Designing a small binder for a MarR family regulator

The site on this MarR family transcriptional regulator from Dehalococcoides poses a mixed chemical problem. Nonpolar side chains on its helices and loops lie among charged groups and backbone atoms, so a binder must cover greasy surface without leaving polar atoms stranded. The structures here are predictions, and every effect comes from comparing modelled interfaces rather than from measurement.

Target sequence: MSPIYIERTHMTTEKCFENAKSILVSDILGLIQKLYTEALVVPQGLLETEITMPQLRVLLLLRLNGPLSMGVISRKLCIGLATLTGIVDRLVRQGFVERETPPDNRRVVICHLTGKGISHYESLWQFTTDKIAELLDGVDNEGLSVIRNGFCILEKSAASKSAAIENTNRI

Starting binder, 80 residues: PSLDEVLDAFISDMVNPEGRGYTLKDFKQAIVDYPKENGASEERIRFVVNFGLHEMLSVATDQEKLKEFKKLMRELVSEQ

Here is the predicted structure of the unmutated complex.
């Protein structure tokens, strides 16, 4: 299935400039789709886990950001605090997350991954990271620099779009 | 549980998580094991899994994308 949403963008003023650019964009989208279907498969560990998607989203958020308050997690995941409390309770019982109340501020509850939580989360992705590393191992330093620069360009473009629409709270 | 019940429960859990629901292993049963047992090609299964998990792990949840995902999964099953 093609990523139709990207191709549906109607930019009325760009028809004259888009012939060469739209060919390149189409080529890049085709390469991304080919990589998804041939090289970047979902890890077997992820599909065998006994955790739920909401639990995984909390683990991901804490892994990327480090310790966060319950309020921050609730806002970033767009779920109610009561619902999040239930999710976090289960993660605490599984030993993946701990709660802390700072000594000087008992109103704030900080969640963080335990060592077990970090290890479990990373084991879910190991197959995928190994496959990506294998692909990159076959690329020389000059090629790796080109790939890195390409991803940097995309990251800058994504940051610019987030800054332009930060009031929409699209999470 | 039927494929429809699993998909409905999983989509509901992503949009409005009430602290219950299907695991990622249950998701695999619905979108990998069941279609494979019913003759769906491995290439199509890989595409649907990668697309579906990418959308589910996305920071933004979009009701139209989730409806489209469910539609694709039902089509995959019906192509048996």

Residues belong to the binder unless marked as the target's. Each variant is compared with the template, the best design up to that point, which changes only where stated.

F47L+M56V is predicted to bind more weakly than the starting design. F47, in the third helix, rests against target M1 and Q33, while M56, further along, meets target M53. Both replacements are smaller and may fall short of these partners, but the variant cannot be docked reliably.

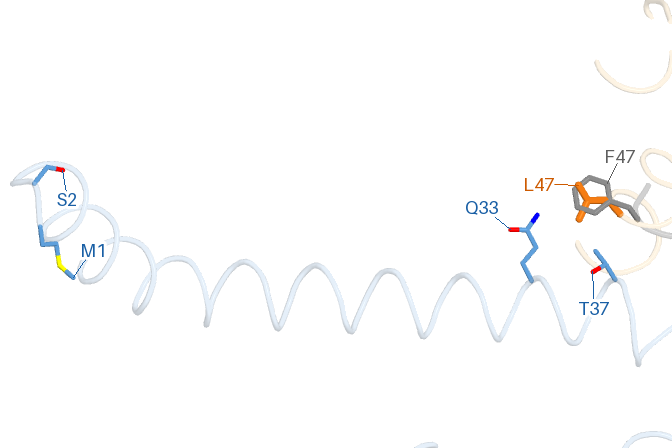
F47L beside target M1, Q33 and T37, with the old side chain gray, the new one orange and target residues blue. Here and below, any dashes link polar atoms that lie close in one sampled model; only those that persist from model to model count as bonds in the text.

With P17H+N50A, predicted binding is weaker. The loop residue P17 lies against target P54, I79 and T83, and N50 in the third helix hydrogen-bonds to the backbone of target V42. Histidine gives up proline's rigidity and alanine cannot make that side-chain bond. Either loss could matter, and no trustworthy arrangement emerges.

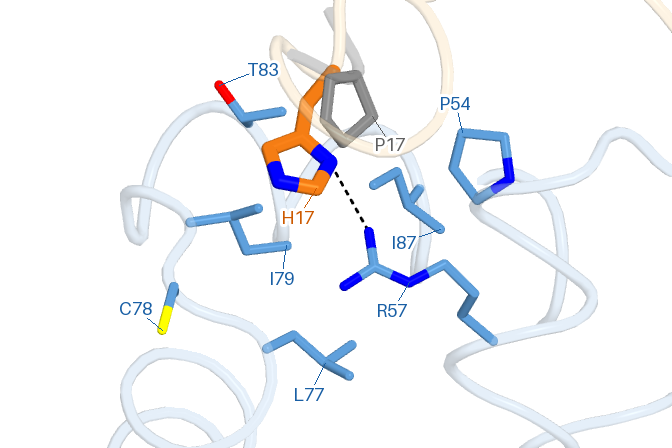
P17H near target P54, I79 and T83.

E18Q+L53R is predicted to bind far more weakly. E18, in a loop, only grazes target T83, whereas L53 in the third helix sits on target V42. Forcing a charge against valine is the likelier cost, although the variant's placement is uncertain.

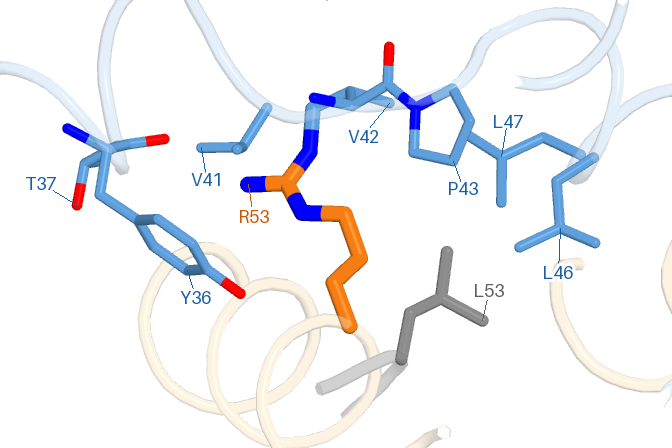
L53R near target V41, V42 and L46.

V32I+T61V is predicted to bind more tightly and becomes the template. V32 in the second helix has no lasting partner, but isoleucine, one carbon larger, reaches target L47. Loop position 61 brushes target R57 both before and after. L24 also gains target L47 while losing target T49, I51 and M53, and Y22 forms a backbone hydrogen bond with target M53. The added nonpolar contact plausibly helps, amid a wider rearrangement.

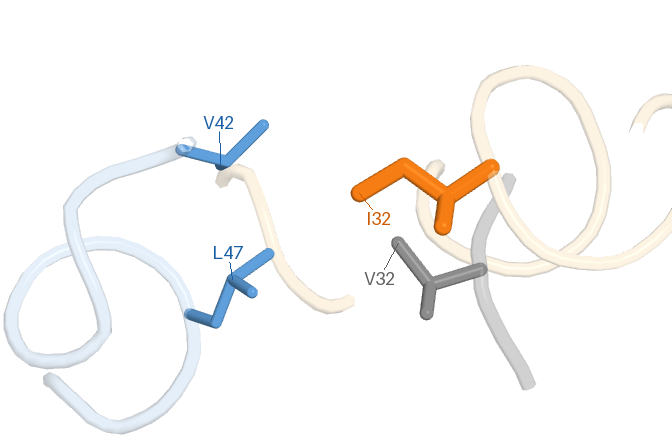
V32I with target V42 and L47.

For V15W+R20G, the prediction is much weaker binding. V15 in the first helix scarcely meets target C78, and the loop residue R20 leans on target R90. Tryptophan may crowd the interface, while glycine removes a side chain and may loosen the loop. The modelled complex is too uncertain to show either effect.

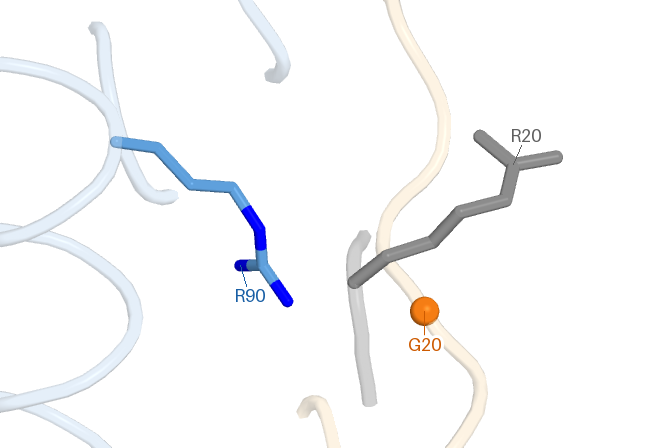
R20G and target R90, with the variant overlaid on the template's pose.

L24H+L57I is expected to bind far more weakly. L24 in the second helix covers target L46 and L47, and L57 in the third covers target L56 and W125. Histidine brings polar atoms to one greasy patch, and isoleucine branches closer to the backbone at the other. Both may spoil the fit, and the binder finds no dependable position.

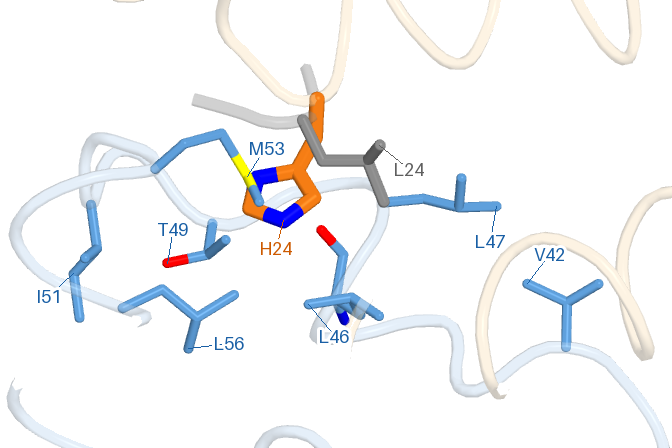
L24H among target L46, L47, M53 and L56.

L24Y+I32V weakens predicted binding. Tyrosine keeps target L46 and L47 and adds target V42 and M53, but the return to valine at 32 gives up its contact with target L47. T23 and V49 also lose target T52 and V42, respectively. A larger side chain can touch more residues without the interface improving as a whole.

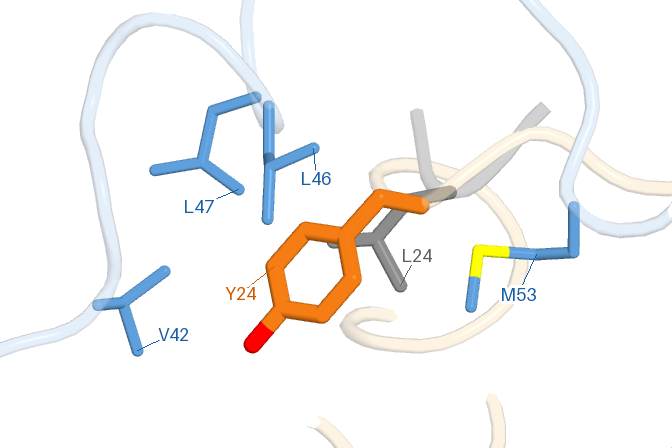
L24Y against target V42, L46, L47 and M53.

K25N+E79K is predicted to bind more tightly, and both changes enter the template. K25 in the second helix skims target L46, L47 and E50, whereas the shorter, neutral asparagine settles on target L47. Position 79, near the chain's end, makes no consistent contact in either form. The binder shifts, bringing L24 onto target M53, F47 onto target Y36 and N50 onto target V41, while I32 leaves target L47. The gain may reflect this reseating rather than any single contact.

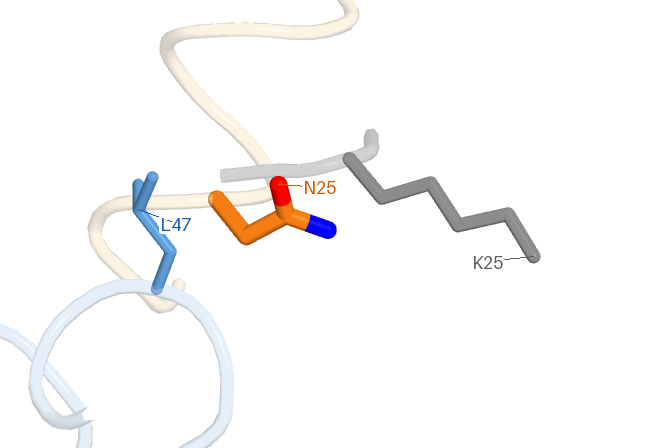
K25N beside target L47, with the previous binder overlaid on the new pose.

Much weaker binding is predicted for M56F+A60E. M56 lies on target M53, and the backbone of loop residue A60 hydrogen-bonds to target R57. Valine at 56 also appeared in a weaker variant, so methionine's flexible, unbranched chain may fit best. Glutamate might seem a natural partner for arginine, but no credible complex forms to support that idea.

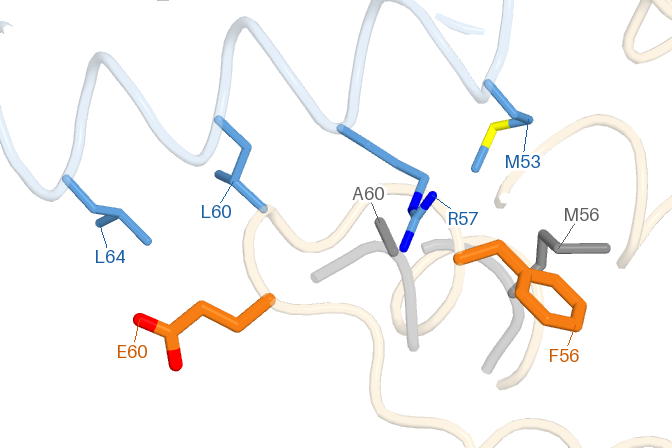
A60E and M56F near target M53, R57 and L60, with the variant overlaid on the template's pose.

P35L+V61T is predicted to bind more tightly and is carried forward. Position 35 in the second helix stays off the target, and the restored T61 touches target R57, L60 and L77 just as valine does. F10 gains target M53, while N50 loses its hydrogen bond to target V42. Removing a proline may steady the helix, but the contacts offer no clear explanation.

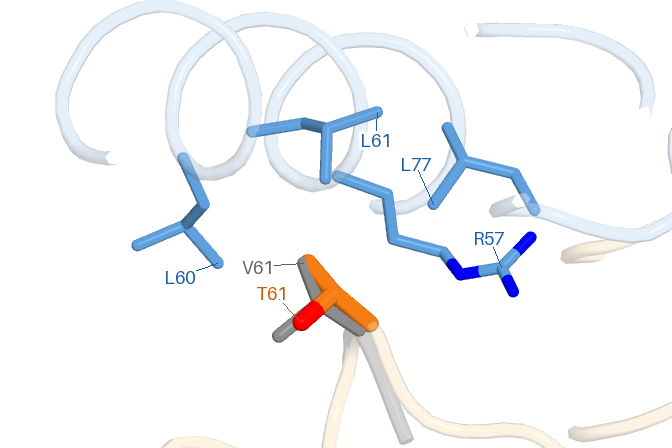
V61T among target R57, L60, L61 and L77.

E18D+L66M is predicted to bind far more weakly. Neither acid at 18 engages the target, and position 66 in the fourth helix stays at the fringe of target R57. The differences lie elsewhere: N50 loses a hydrogen bond to the backbone of target Y36, and H54 leaves target Y36 and V42, although D13, P17 and T23 gain contacts. How these peripheral changes cause this is unclear.

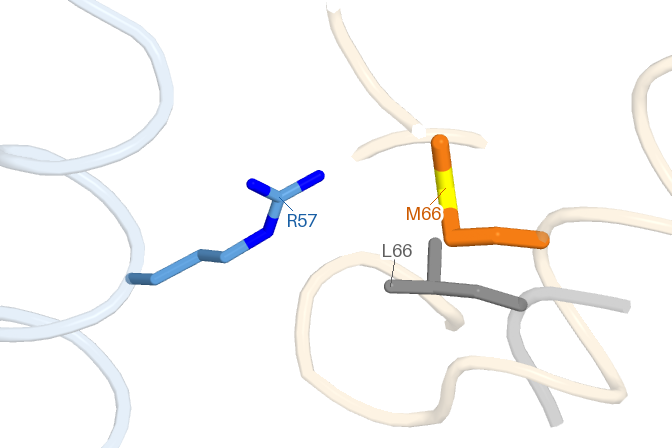
L66M near target R57.

E18D+K67N leaves predicted binding about the same, and the template stands. Neither position 18 nor position 67, in the fourth helix, holds a contact before or after. N25 and T61 gain partners while L24 loses target L46. Aspartate at 18 thus seems tolerable in this pairing.

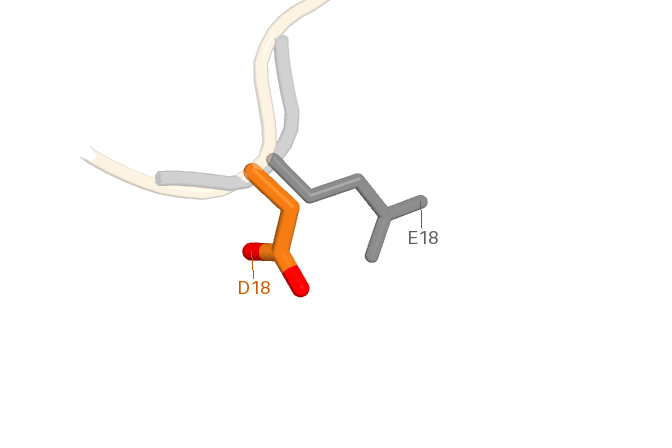
E18D, with no target residue close enough to draw.

G21E+L66S is expected to bind much more weakly. The loop residue G21 lightly touches target T52 and P54, whereas glutamate rests on target T52 and forms a salt bridge with target R90. Serine at 66 drops the faint contact with target R57. Despite some new contacts, L24, H54 and T61 lose target M53, V42 and R57, respectively. The salt bridge apparently cannot offset this, and the loop may need glycine's backbone freedom.

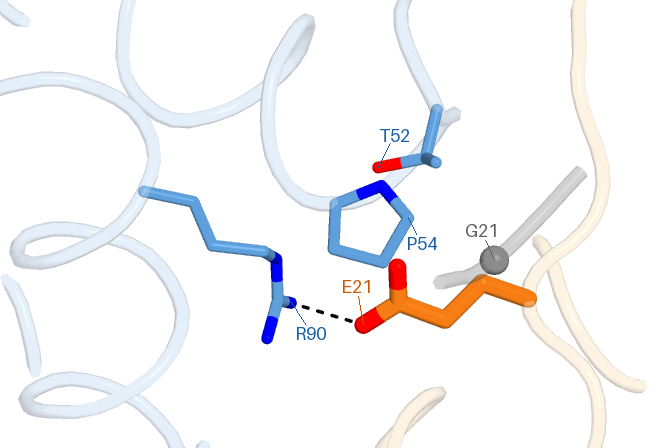
G21E with target T52, P54 and R90.

Predicted binding is weaker for M14L+E18D. Leucine at 14, in the first helix, keeps methionine's contacts with target M53 and R57, including the backbone hydrogen bond to the latter, and D18 remains unengaged. T23 loses target E50, and T61 trades target R57 for target L61. Since E18D is tolerated alongside K67N, leucine's branched shape is the likelier cause.

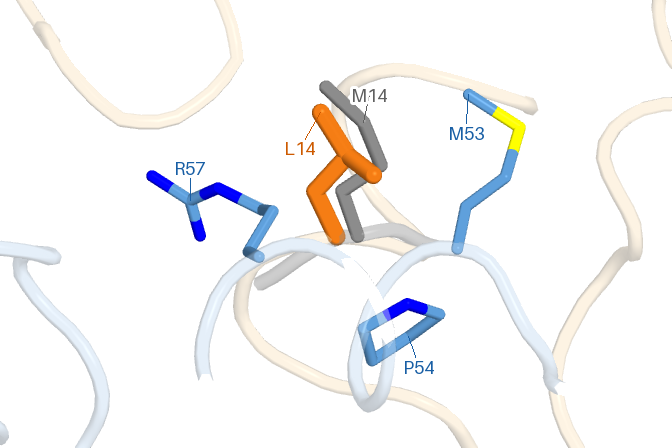
M14L against target M53, P54 and R57.

E55K+L66M is predicted to bind about as tightly as the template and is not kept. Position 55 in the third helix has no regular partner with either charge, and M66 slips away from target R57. N25 gains target L47, and F10 loses target M53. L66M and E18D each appear in a neutral variant, so their poor showing together cannot be assigned to either alone.

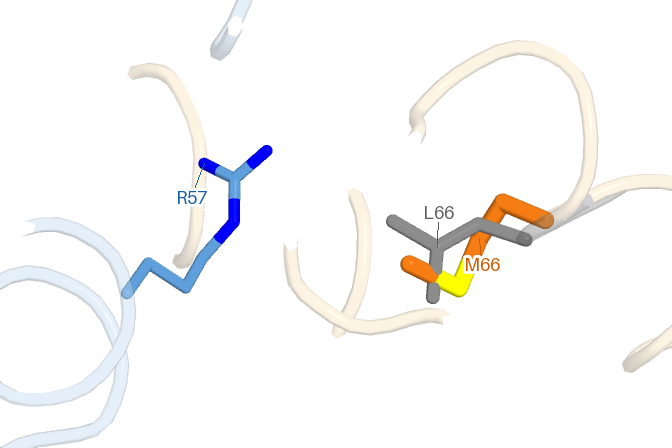
L66M and target R57.

F47L+A60P is predicted to bind far more weakly. F47 spans target Q33 and Y36, but leucine meets target P3 and T37 instead. Proline at 60 loses the backbone hydrogen bond to target R57 and merely skirts it and target K76, L77 and C78. M14 also lets go of target R57 as nearby contacts rearrange. Both F47L variants fare worse, suggesting a preference for the aromatic ring, though proline's constrained backbone may contribute.

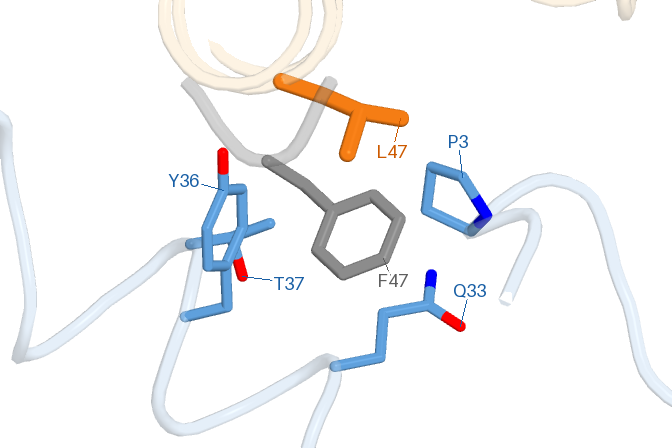
F47L among target P3, Q33, Y36 and T37.

F10L+F51I also gives much weaker predicted binding. F10 in the first helix touches target M53, and F51 in the third touches target Y36, but neither smaller replacement keeps a contact. F47 and H54 lose target Y36 too, suggesting that the rings around this tyrosine support one another.

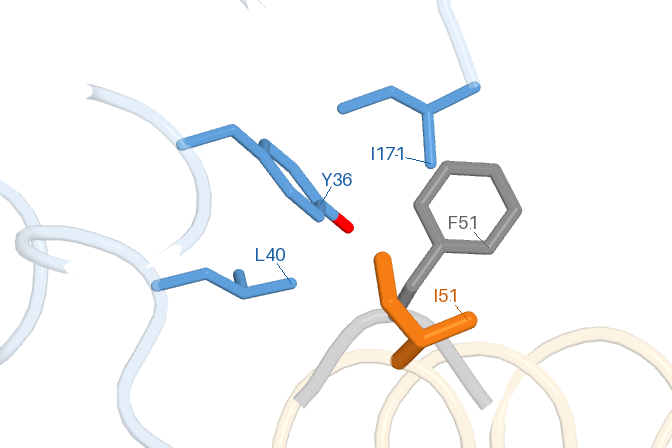
F51I near target Y36 and L40.

L57H+L66Q is predicted to bind far more weakly, with no reliable binding geometry. In the template, L57 nestles against target L46 and W125, while L66 hardly reaches target R57. Polar histidine probably suits that nonpolar patch poorly. The weaker variant carrying L57I hints that shape also matters, though neither change is isolated.

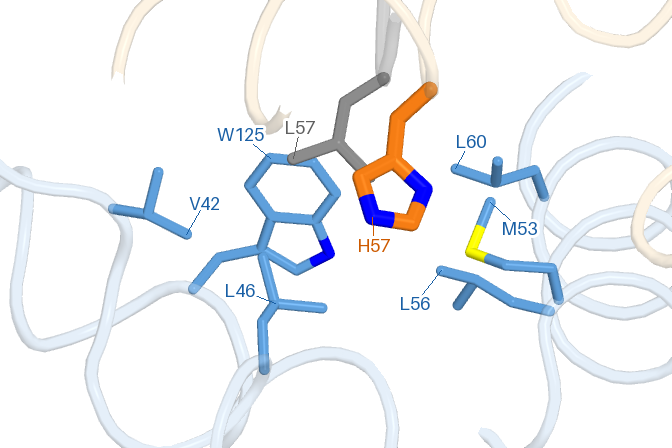
L57H near target L46, L56 and W125, with the variant overlaid on the template's pose.

The best design overall is the template established by P35L+V61T, which differs from the start by K25N+V32I+P35L+E79K. It is predicted to bind far more tightly than the starting binder, with a confidently modelled interface.

Final binder: PSLDEVLDAFISDMVNPEGRGYTLNDFKQAIIDYLKENGASEERIRFVVNFGLHEMLSVATDQEKLKEFKKLMRELVSKQ

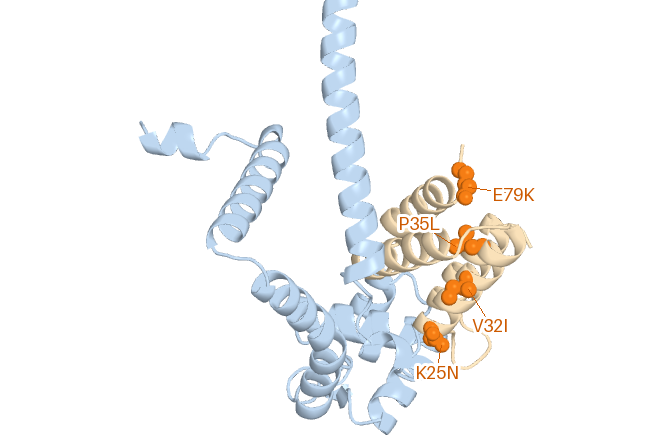
The final complex, with the target pale blue, the binder pale orange and side chains that differ from the start as orange spheres.

The predictions favor closely fitted nonpolar side chains: F10, M14 and M56 around target M53, L24 on target L46, L47 and M53, L53 on target V42, and L57 on target L46 and W125. They favor aromatic rings at 47, 51 and 54 around target Y36, and proline at 17 against target P54 and T83. Hydrogen bonds complete the interface, from the backbones of M14 and A60 to target R57, from R20 and Y22 to target T52 and M53, and from N50 and H54 to the backbone of target Y36 and L40.

Because every variant pairs two changes, these preferences remain inferences. The predictions argue against placing charged or polar groups on the greasy patches, shrinking the phenylalanines, or replacing G21 and A60, even where a salt bridge is on offer.